Researcher: The target is a bacterial sensory rhodopsin transducer: MMVQEGNFTWVVPDGWLPPEGGEGDLINHESLMIMNTGAEQANLVIDIYFDDRPPVKGLAQIVEAERIKAIRLDKPEELGFRIPHATQYALRIRSNVKVIVQYGRMDVRQSNLAYYGTMAYPVN

The starting binder is an antibody Fv, numbered sequentially along each chain: VH: EVQLVQSGAEVKKPGESLKISCKGSGYTFTNYWIGWVRQMPGKGLEWMGMIDATDSDIYYSEKFKVQVTISADKSISTAYLQWSSLKASDTAMYYCARTDWNKYFVLDYWGQGTLVTVSS VL: DIVMTQTPLSLSVTPGQPASISCRSSQSLLMGKNNYFVHWYLQKPGQSPQLLIYEGSKRFSGVPDRFSGSGSGTDFTLKISRVEAEDVGVYYCMQSIRSPYTFGQGTKVEIK

Modelled complex:
């Protein structure tokens, strides 16, 4: 019996897509990771909030039962919207079934390379 | 049986305010969203936006975002579409429709429509 | 915005004959392997729109099996295997993969 784990709503309050940069496999980007441990498909809506403009709402995503999905936030073909670089934003992720959400940022503009990851914040 | 019953036809003058309603019955109102669709005379369908009946979160088409206000009162299973200042170009039929998030936001049941006529 | 283009815009059909309506989107409506964000509606004369087909190919409750939907990525088709008098009206496709949701221009189906 598969157990449905996580929460229905998650937020990432600190998104910032670095300016384009890096080479080869080390490219500036941000990722959103979603894990569905359950028996039913997860249907999700992602909303993007900005500090200087109205939000972009209603970006659909799907994570199949017993699967994960990694979404490149710098790839509009994956997210469904082009987030402007160097722009402060936040994410709200809502799901019809419980999921687990993680966010990460890679910034390789300097030779000491920076990677930042955090669990999203679960909201009741 | 699922029903969406809209308020009656309205005849208004430019500059007047208006709030039309859409009452859902035969289902759990807070399990679905309510969408609004405009049909101008002799024209096709235009999606205006939708509201999540659970928490009143609203998703607007950018075209309509500053022209109308979408709201809901879940205690009476009712959604609203509201203008602060009508224009003649707002003359249209307005439909509400139940929106099923789990079926990719399909509009499964529709209200009967509210005809809004704005003329001098 | 995703543009939905229907062809033909008008169709005159002899009763009992098949009809086919095409809908092409400016972007893919497929998410993952088999998740289609496209729906079909019929608006009969003087009536509200009604759902026929959702998720590309699934018939809504009470819709006769002479209606079927199919398609891939950007090209979708609604077929009526044997057109009846009650099938007259305007048919719309709608995408729901990206806000704002958008409809095709409509295809008016008439009996000749």
């Amino acid at each position: 019996m598969m157990v449905q784990e996580g929460n229905f709503t998650w937020v990432v309050p600190d998104g910032w897509l670095p300016p384009e940069g890096g080479e080869g496999d080390l490219i500036n980007h941000e990722s959103l990771m979603i894990m569905n441990t359950g028996a039913e498909q997860a249907n999700l809506v992602i909303d993007i909030y900005f500090d200087d403009r109205p939000p972009v709402k209603g970006l659909a995503q799907i994570v199949e039962a017993e699967r994960i999905k990694a979404i490149r936030l710098d790839k509009p073909e994956e997210l469904g919207f082009r987030i402007p670089h160097a722009t402060q934003y936040a994410l709200r992720i809502r799901s019809n079934v419980k999921v687990i959400v993680q966010y990460g940022r890679m910034d390789v503009r300097q030779s000491n390379l920076a990677y930042y990851g955090t669990m999203a914040y679960p909201v009741n | 049986e699922v029903q969406l019953v809209q308020s009656g036809a309205e005849v208004k003058k430019p500059g007047e305010s208006l709030k039309i309603s859409c009452k859902g019955s035969g289902y759990t109102f807070t399990n679905y969203w309510i969408g609004w669709v405009r049909q101008m005379p002799g024209k096709g369908l235009e999606w205006m936006g939708m509201i999540d009946a659970t928490d009143s979160d609203i998703y607007y088409s950018e075209k309509f975002k500053v022209q109308v206000t979408i709201s809901a009162d879940k205690s009476i299973s009712t959604a609203y579409l509201q203008w602060s200042s009508l224009k003649a170009s707002d003359t249209a039929m307005y439909y509400c429709a139940r929106t099923d998030w789990n079926k990719y936001f399909v509009l499964d049941y529709w209200g009967q429509g509210t005809l809004v006529t704005v003329s001098s | 915005d995703i543009v939905m283009t229907q062809t033909p815009l008008s169709l005159s059909v002899t009763p009992g004959q098949p009809a086919s309506i095409s809908c092409r989107s400016s972007q893919s409506l497929l998410m993952g392997k088999n998740n289609y964000f496209v729906h079909w509606y019929l608006q009969k004369p003087g009536q509200s729109p009604q759902l026929l087909i959702y998720e590309g190919s699934k018939r809504f409750s009470g819709v006769p099996d002479r209606f079927s939907g199919s398609g891939s990525g950007t090209d979708f088709t609604l077929k009526i295997s044997r057109v009846e008098a009650e099938d007259v009206g305007v048919y719309y496709c709608m995408q729901s993969i990206r806000s704002p949701y958008t409809f095709g221009q409509g295809t008016k189906v008439e009996i000749k």

Where does it sit?

Modeller: Mostly on strands. Taking residues marked heavy or light as the antibody's and the rest as the target's, heavy CDR-H2 aspartates meet R92 and R94, CDR-H3 covers N43, V45 and N96, and CDR-L1 lies over A60 to I62. Structures and outcomes alike come from a model's assessment of each variant's interface, not from measurement.

Researcher: With that as the template, what does heavy W101F do? The tryptophan rests on V45, R94 and S95.

Modeller: The mutant is predicted to bind more weakly, and its placement is uncertain. The smaller ring probably covers too little of this patch.

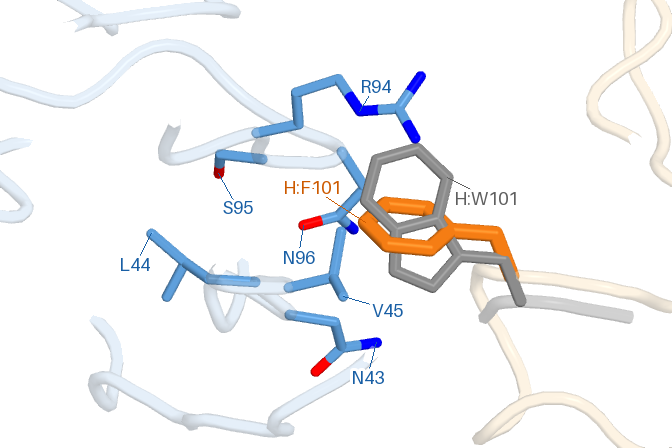
Heavy W101F near target N43, V45 and R94 to N96, with the old side chain gray, the new one orange and the target blue. Throughout, dashed lines are the polar contacts of just the one model drawn; a bond that most other predictions lack is treated as absent in the text.

Researcher: And heavy D57S/F105R with light M31L/R98L? Heavy D57 pairs with R92 and R94, heavy F105 touches V45, light M31 covers A60 to I62, and light R98 hydrogen-bonds to G80's backbone.

Modeller: Binding is far less likely, by the model, with no reliable pose. Losing salt bridges or putting charge against V45 could hurt, but neither is isolated.

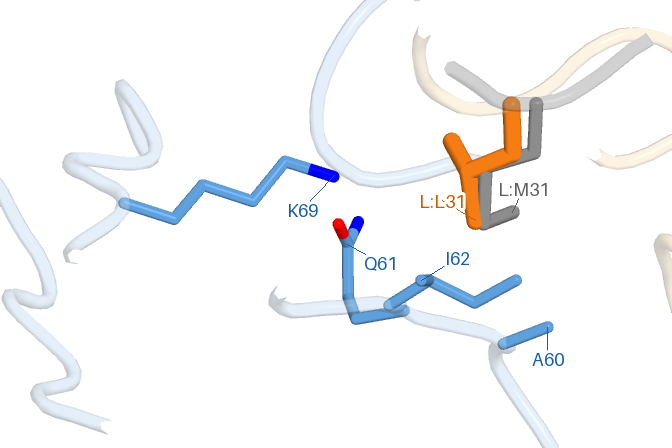
Light M31L beside target A60, Q61, I62 and K69.

Researcher: Heavy N102 hydrogen-bonds to N96 and, through its backbone, to N43. What about heavy N102W?

Modeller: Predicted binding is much weaker, and no convincing pose emerges. An indole is probably too bulky for this polar spot and cannot mimic the amide.

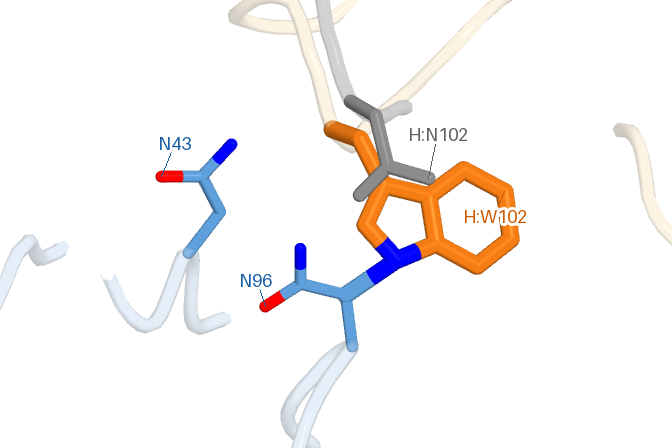
Heavy N102W beside target N43 and N96.

Researcher: How about heavy W33D/D55N/W101P with light F37E? These heavy residues all meet R94, while light F37 lies against A60 and I62.

Modeller: The model finds binding far less likely and cannot place the antibody reliably. Stripping away aromatic surface is a plausible cause, though no single change can be blamed.

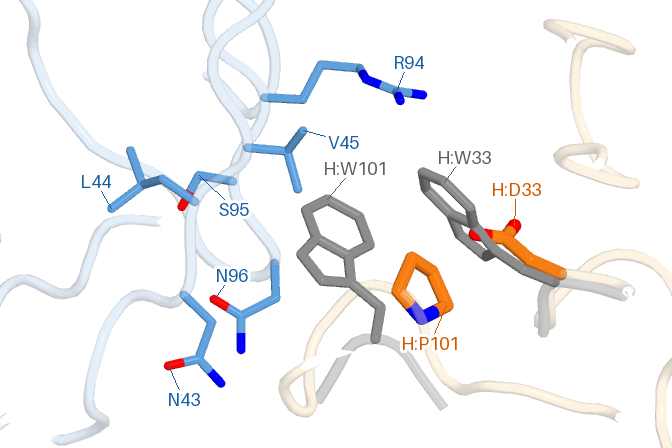
Heavy W33D/W101P, laid onto the template's pose, near target N43, V45 and R94 to N96.

Researcher: Heavy T54 has no lasting target contact. What does heavy T54D give?

Modeller: It is predicted to bind more tightly and becomes the template. The aspartate has no lasting contact either, although heavy W101 now touches N43. Extra negative charge may complement R92 and R94 from a distance.

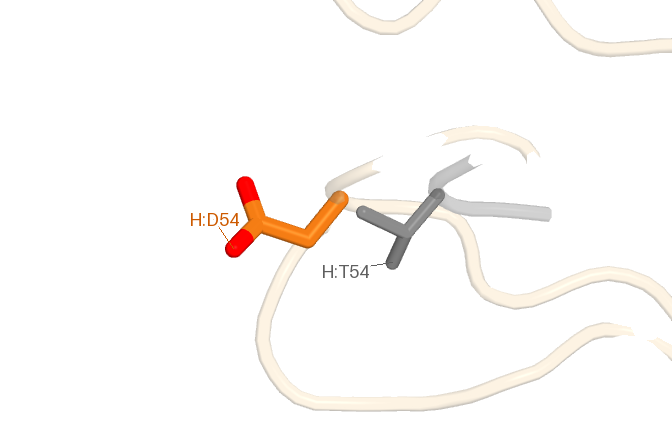
Heavy T54D, with no target residue close enough to draw.

Researcher: And heavy W33P, where the tryptophan leans on R94?

Modeller: Expected binding drops sharply, leaving no trustworthy pose. Proline removes an aromatic face suited to arginine and may distort CDR-H1.

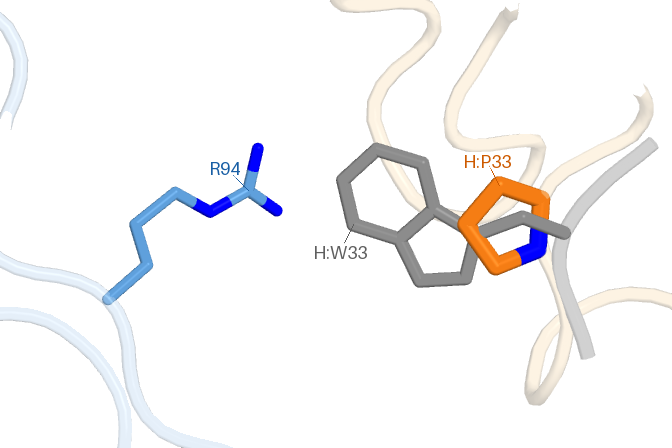
Heavy W33P beside target R94.

Researcher: What about light M31L alone? The methionine covers A60, Q61 and I62.

Modeller: This mutant is more likely to bind, by the model, and is the new template. Leucine covers the same residues, and light I97 gains a backbone hydrogen bond with A60, while heavy D57 and I58 release K57 and heavy Y59 leaves V45. The less flexible leucine may seat the light chain better. That suggests its companions caused the earlier combination's setback.

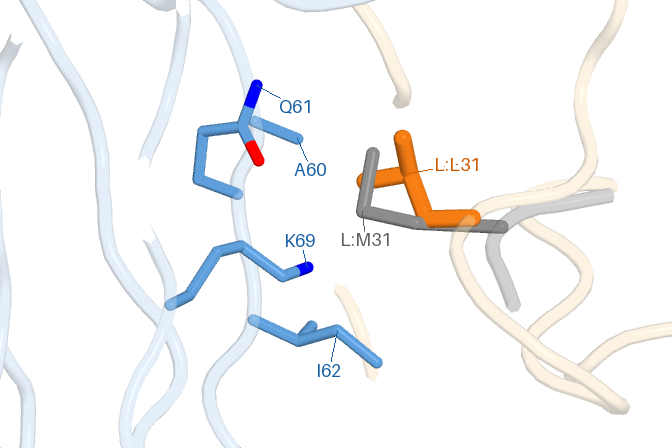
Light M31L with target A60, Q61, I62 and K69.

Researcher: Light R98 now lies against L59. How does light R98Y fare?

Modeller: The prediction is weaker binding. Tyrosine finds no steady partner, light I97 loses its bond to A60, and light N35 leaves I62, though heavy-chain contacts with K57 and V45 return. A rigid ring may fit here less well than arginine's flexible stem.

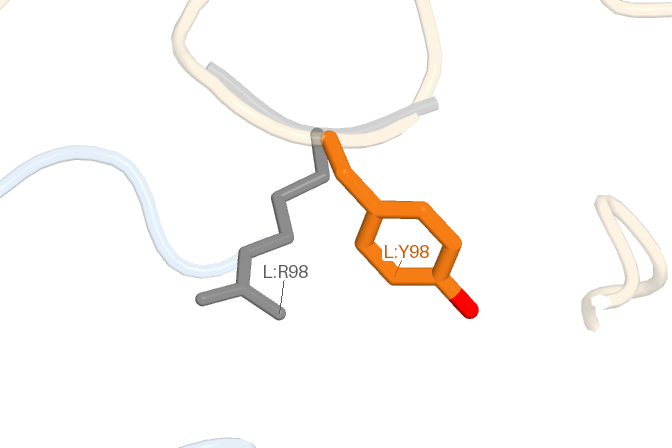
Light R98Y, with the old binder laid onto the new pose and no target residue near enough to draw.

Researcher: And heavy N102Y, replacing the asparagine bonded to N43 and N96?

Modeller: It is predicted to bind far more weakly. The backbone bond to N43 survives, but tyrosine merely rests against N96, and heavy W101 loses its hydrogen bond to N43's backbone. As with tryptophan, a large ring seems a poor substitute for a compact amide.

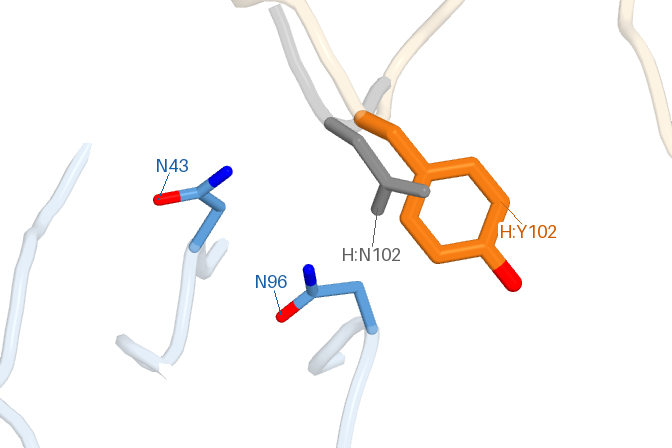
Heavy N102Y beside target N43 and N96.

Researcher: Heavy Y59 hydrogen-bonds to D47 and touches K57 and G58. What happens with heavy Y59W?

Modeller: Modelled binding is much weaker. Tryptophan touches V45, K57 and G58 but loses the D47 bond, and heavy W33, D52 and D55 all let go of R94. The larger ring apparently disturbs that whole cluster.

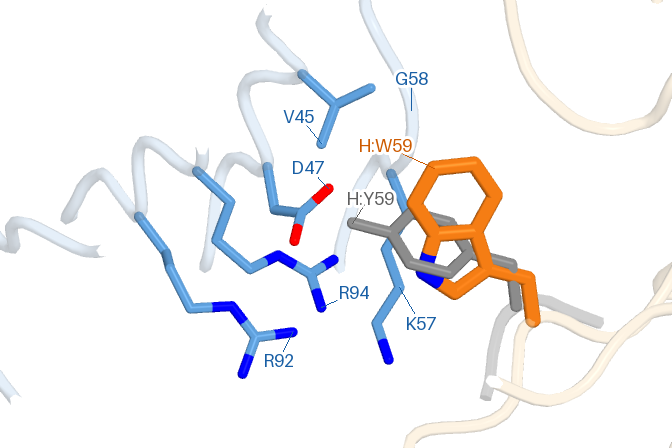
Heavy Y59W among target V45, D47, K57, G58, R92 and R94.

Researcher: What of heavy L107M with light L30Q/S96V/S99V? Neither leucine holds a target contact, light S96 grazes A60, and light S99 bonds backbone to backbone with G58.

Modeller: The mutant is predicted to bind more tightly, so all four changes enter the template. Light V99 nestles against K57 and G58 in place of that bond, light V96 still only grazes A60, and the other two remain without steady contacts. The new packing may help, but the credit belongs to the set.

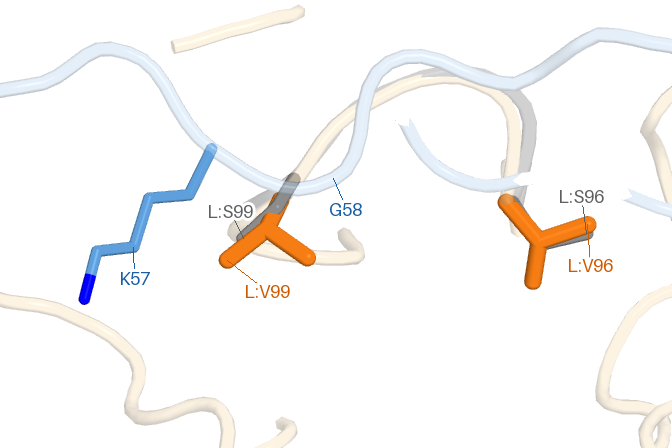
Light S96V/S99V with target K57 and G58.

Researcher: And heavy N31D, at a position without a consistent target partner?

Modeller: Predicted binding is about the same, so the template stays. The aspartate finds no partner either, so added negative charge does not seem to help everywhere.

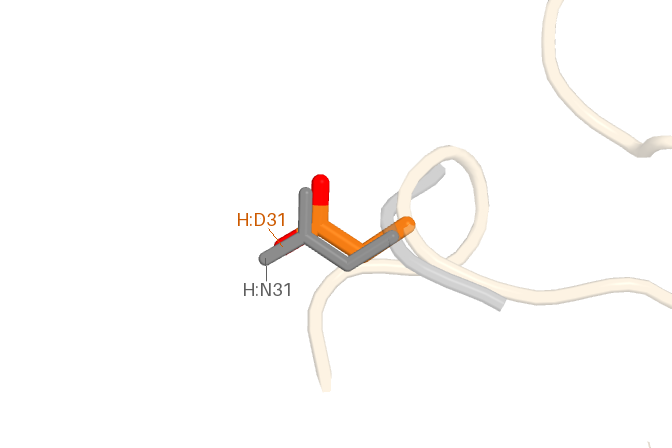
Heavy N31D, with no target residue within drawing range.

Researcher: How about heavy W101N/N102L with light L31Q/R98Y? The heavy pair engages N43 and R94 to N96, light L31 covers A60 and Q61, and light R98 touches L59.

Modeller: By the model, this is far less likely to bind, and its pose is unresolved. That fits the earlier sensitivity of heavy W101, heavy N102 and light R98, though their shares cannot be separated.

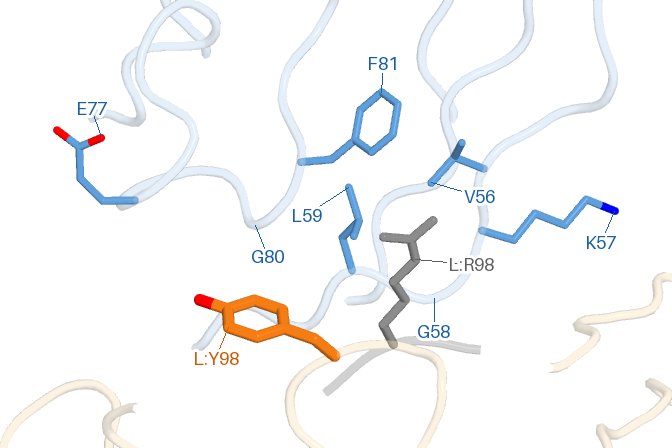
Light R98Y near target V56 to L59, E77, G80 and F81.

Researcher: Heavy F105 sits against V45. What does heavy F105P do?

Modeller: It greatly weakens predicted binding. Proline makes no steady contact, and heavy W101 gains V45 while losing S95. Both the missing ring and a constrained CDR-H3 backbone could contribute.

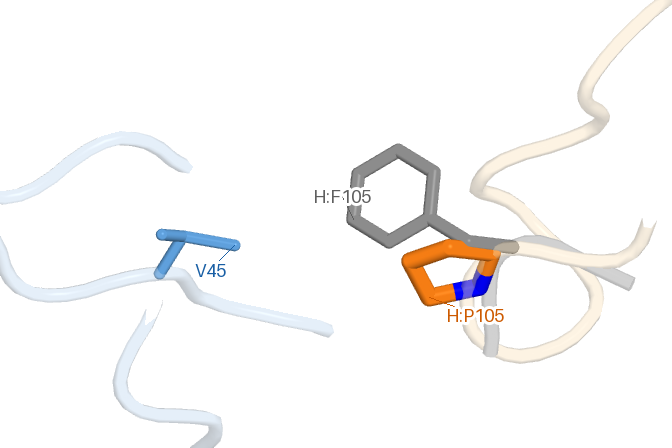
Heavy F105P beside target V45.

Researcher: And heavy D57L/Y104F with light I97V/R98G? Heavy D57 pairs with R92 and R94, heavy Y104 bonds to Q41, light I97 bonds to A60, and light R98 touches L59.

Modeller: The mutant is predicted to bind more weakly. Heavy L57 touches R94 without salt bridges, and heavy F104 keeps its packing against N43 and I62 but loses Q41. Light V97 retains the backbone bond, while light G98 only brushes G58. The lost polar contacts may matter, but no change is isolated.

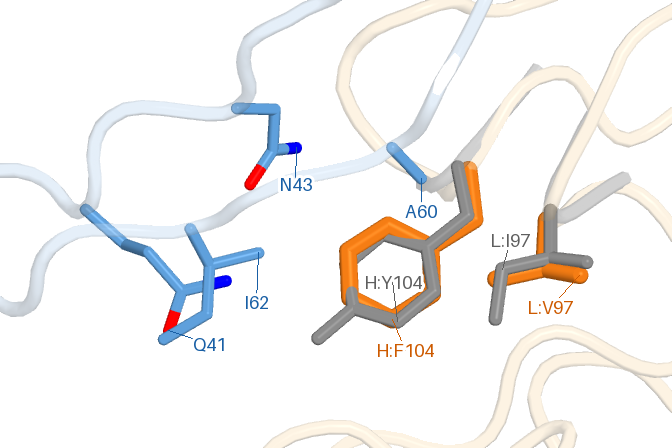
Heavy Y104F and light I97V with target Q41, N43, A60 and I62.

Researcher: Which design is best overall?

Modeller: The one carrying heavy T54D/L107M and light L30Q/M31L/S96V/S99V. It has a confidently modelled interface and is predicted to bind far more tightly than the start: VH: EVQLVQSGAEVKKPGESLKISCKGSGYTFTNYWIGWVRQMPGKGLEWMGMIDADDSDIYYSEKFKVQVTISADKSISTAYLQWSSLKASDTAMYYCARTDWNKYFVMDYWGQGTLVTVSS VL: DIVMTQTPLSLSVTPGQPASISCRSSQSLQLGKNNYFVHWYLQKPGQSPQLLIYEGSKRFSGVPDRFSGSGSGTDFTLKISRVEAEDVGVYYCMQVIRVPYTFGQGTKVEIK

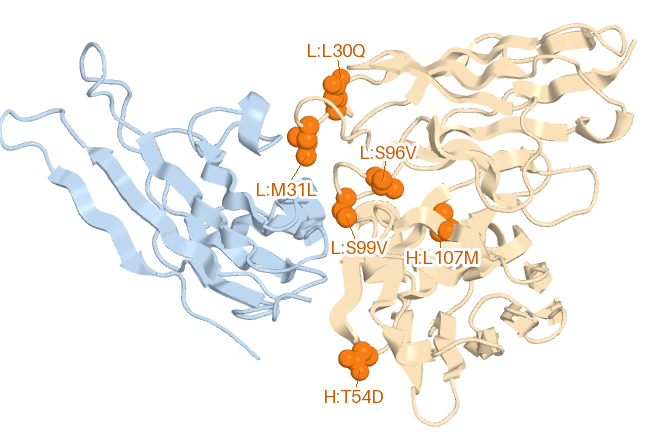
The whole final complex, with the target pale blue, the binder pale orange and side chains that differ from the start as orange spheres.

Researcher: So what does this target want from a binder?

Modeller: The predictions favor aspartates at heavy 52, 55 and 57 facing the R92 and R94 patch, heavy W33 against R94, and heavy Y59 bonding to D47. In CDR-H3 they favor the broad ring of heavy W101, the small amide of heavy N102 for N96, and heavy F105 over V45, with heavy Y104 reaching Q41. Along K57 to I62 they favor mostly nonpolar packing from light L31, F37 and V99, plus light R98 against L59 and light I97's backbone bond to A60. They argue against bulkier rings at heavy 59 or 102, a smaller ring at heavy 101, tyrosine at light 98, and proline in place of the contacting aromatics.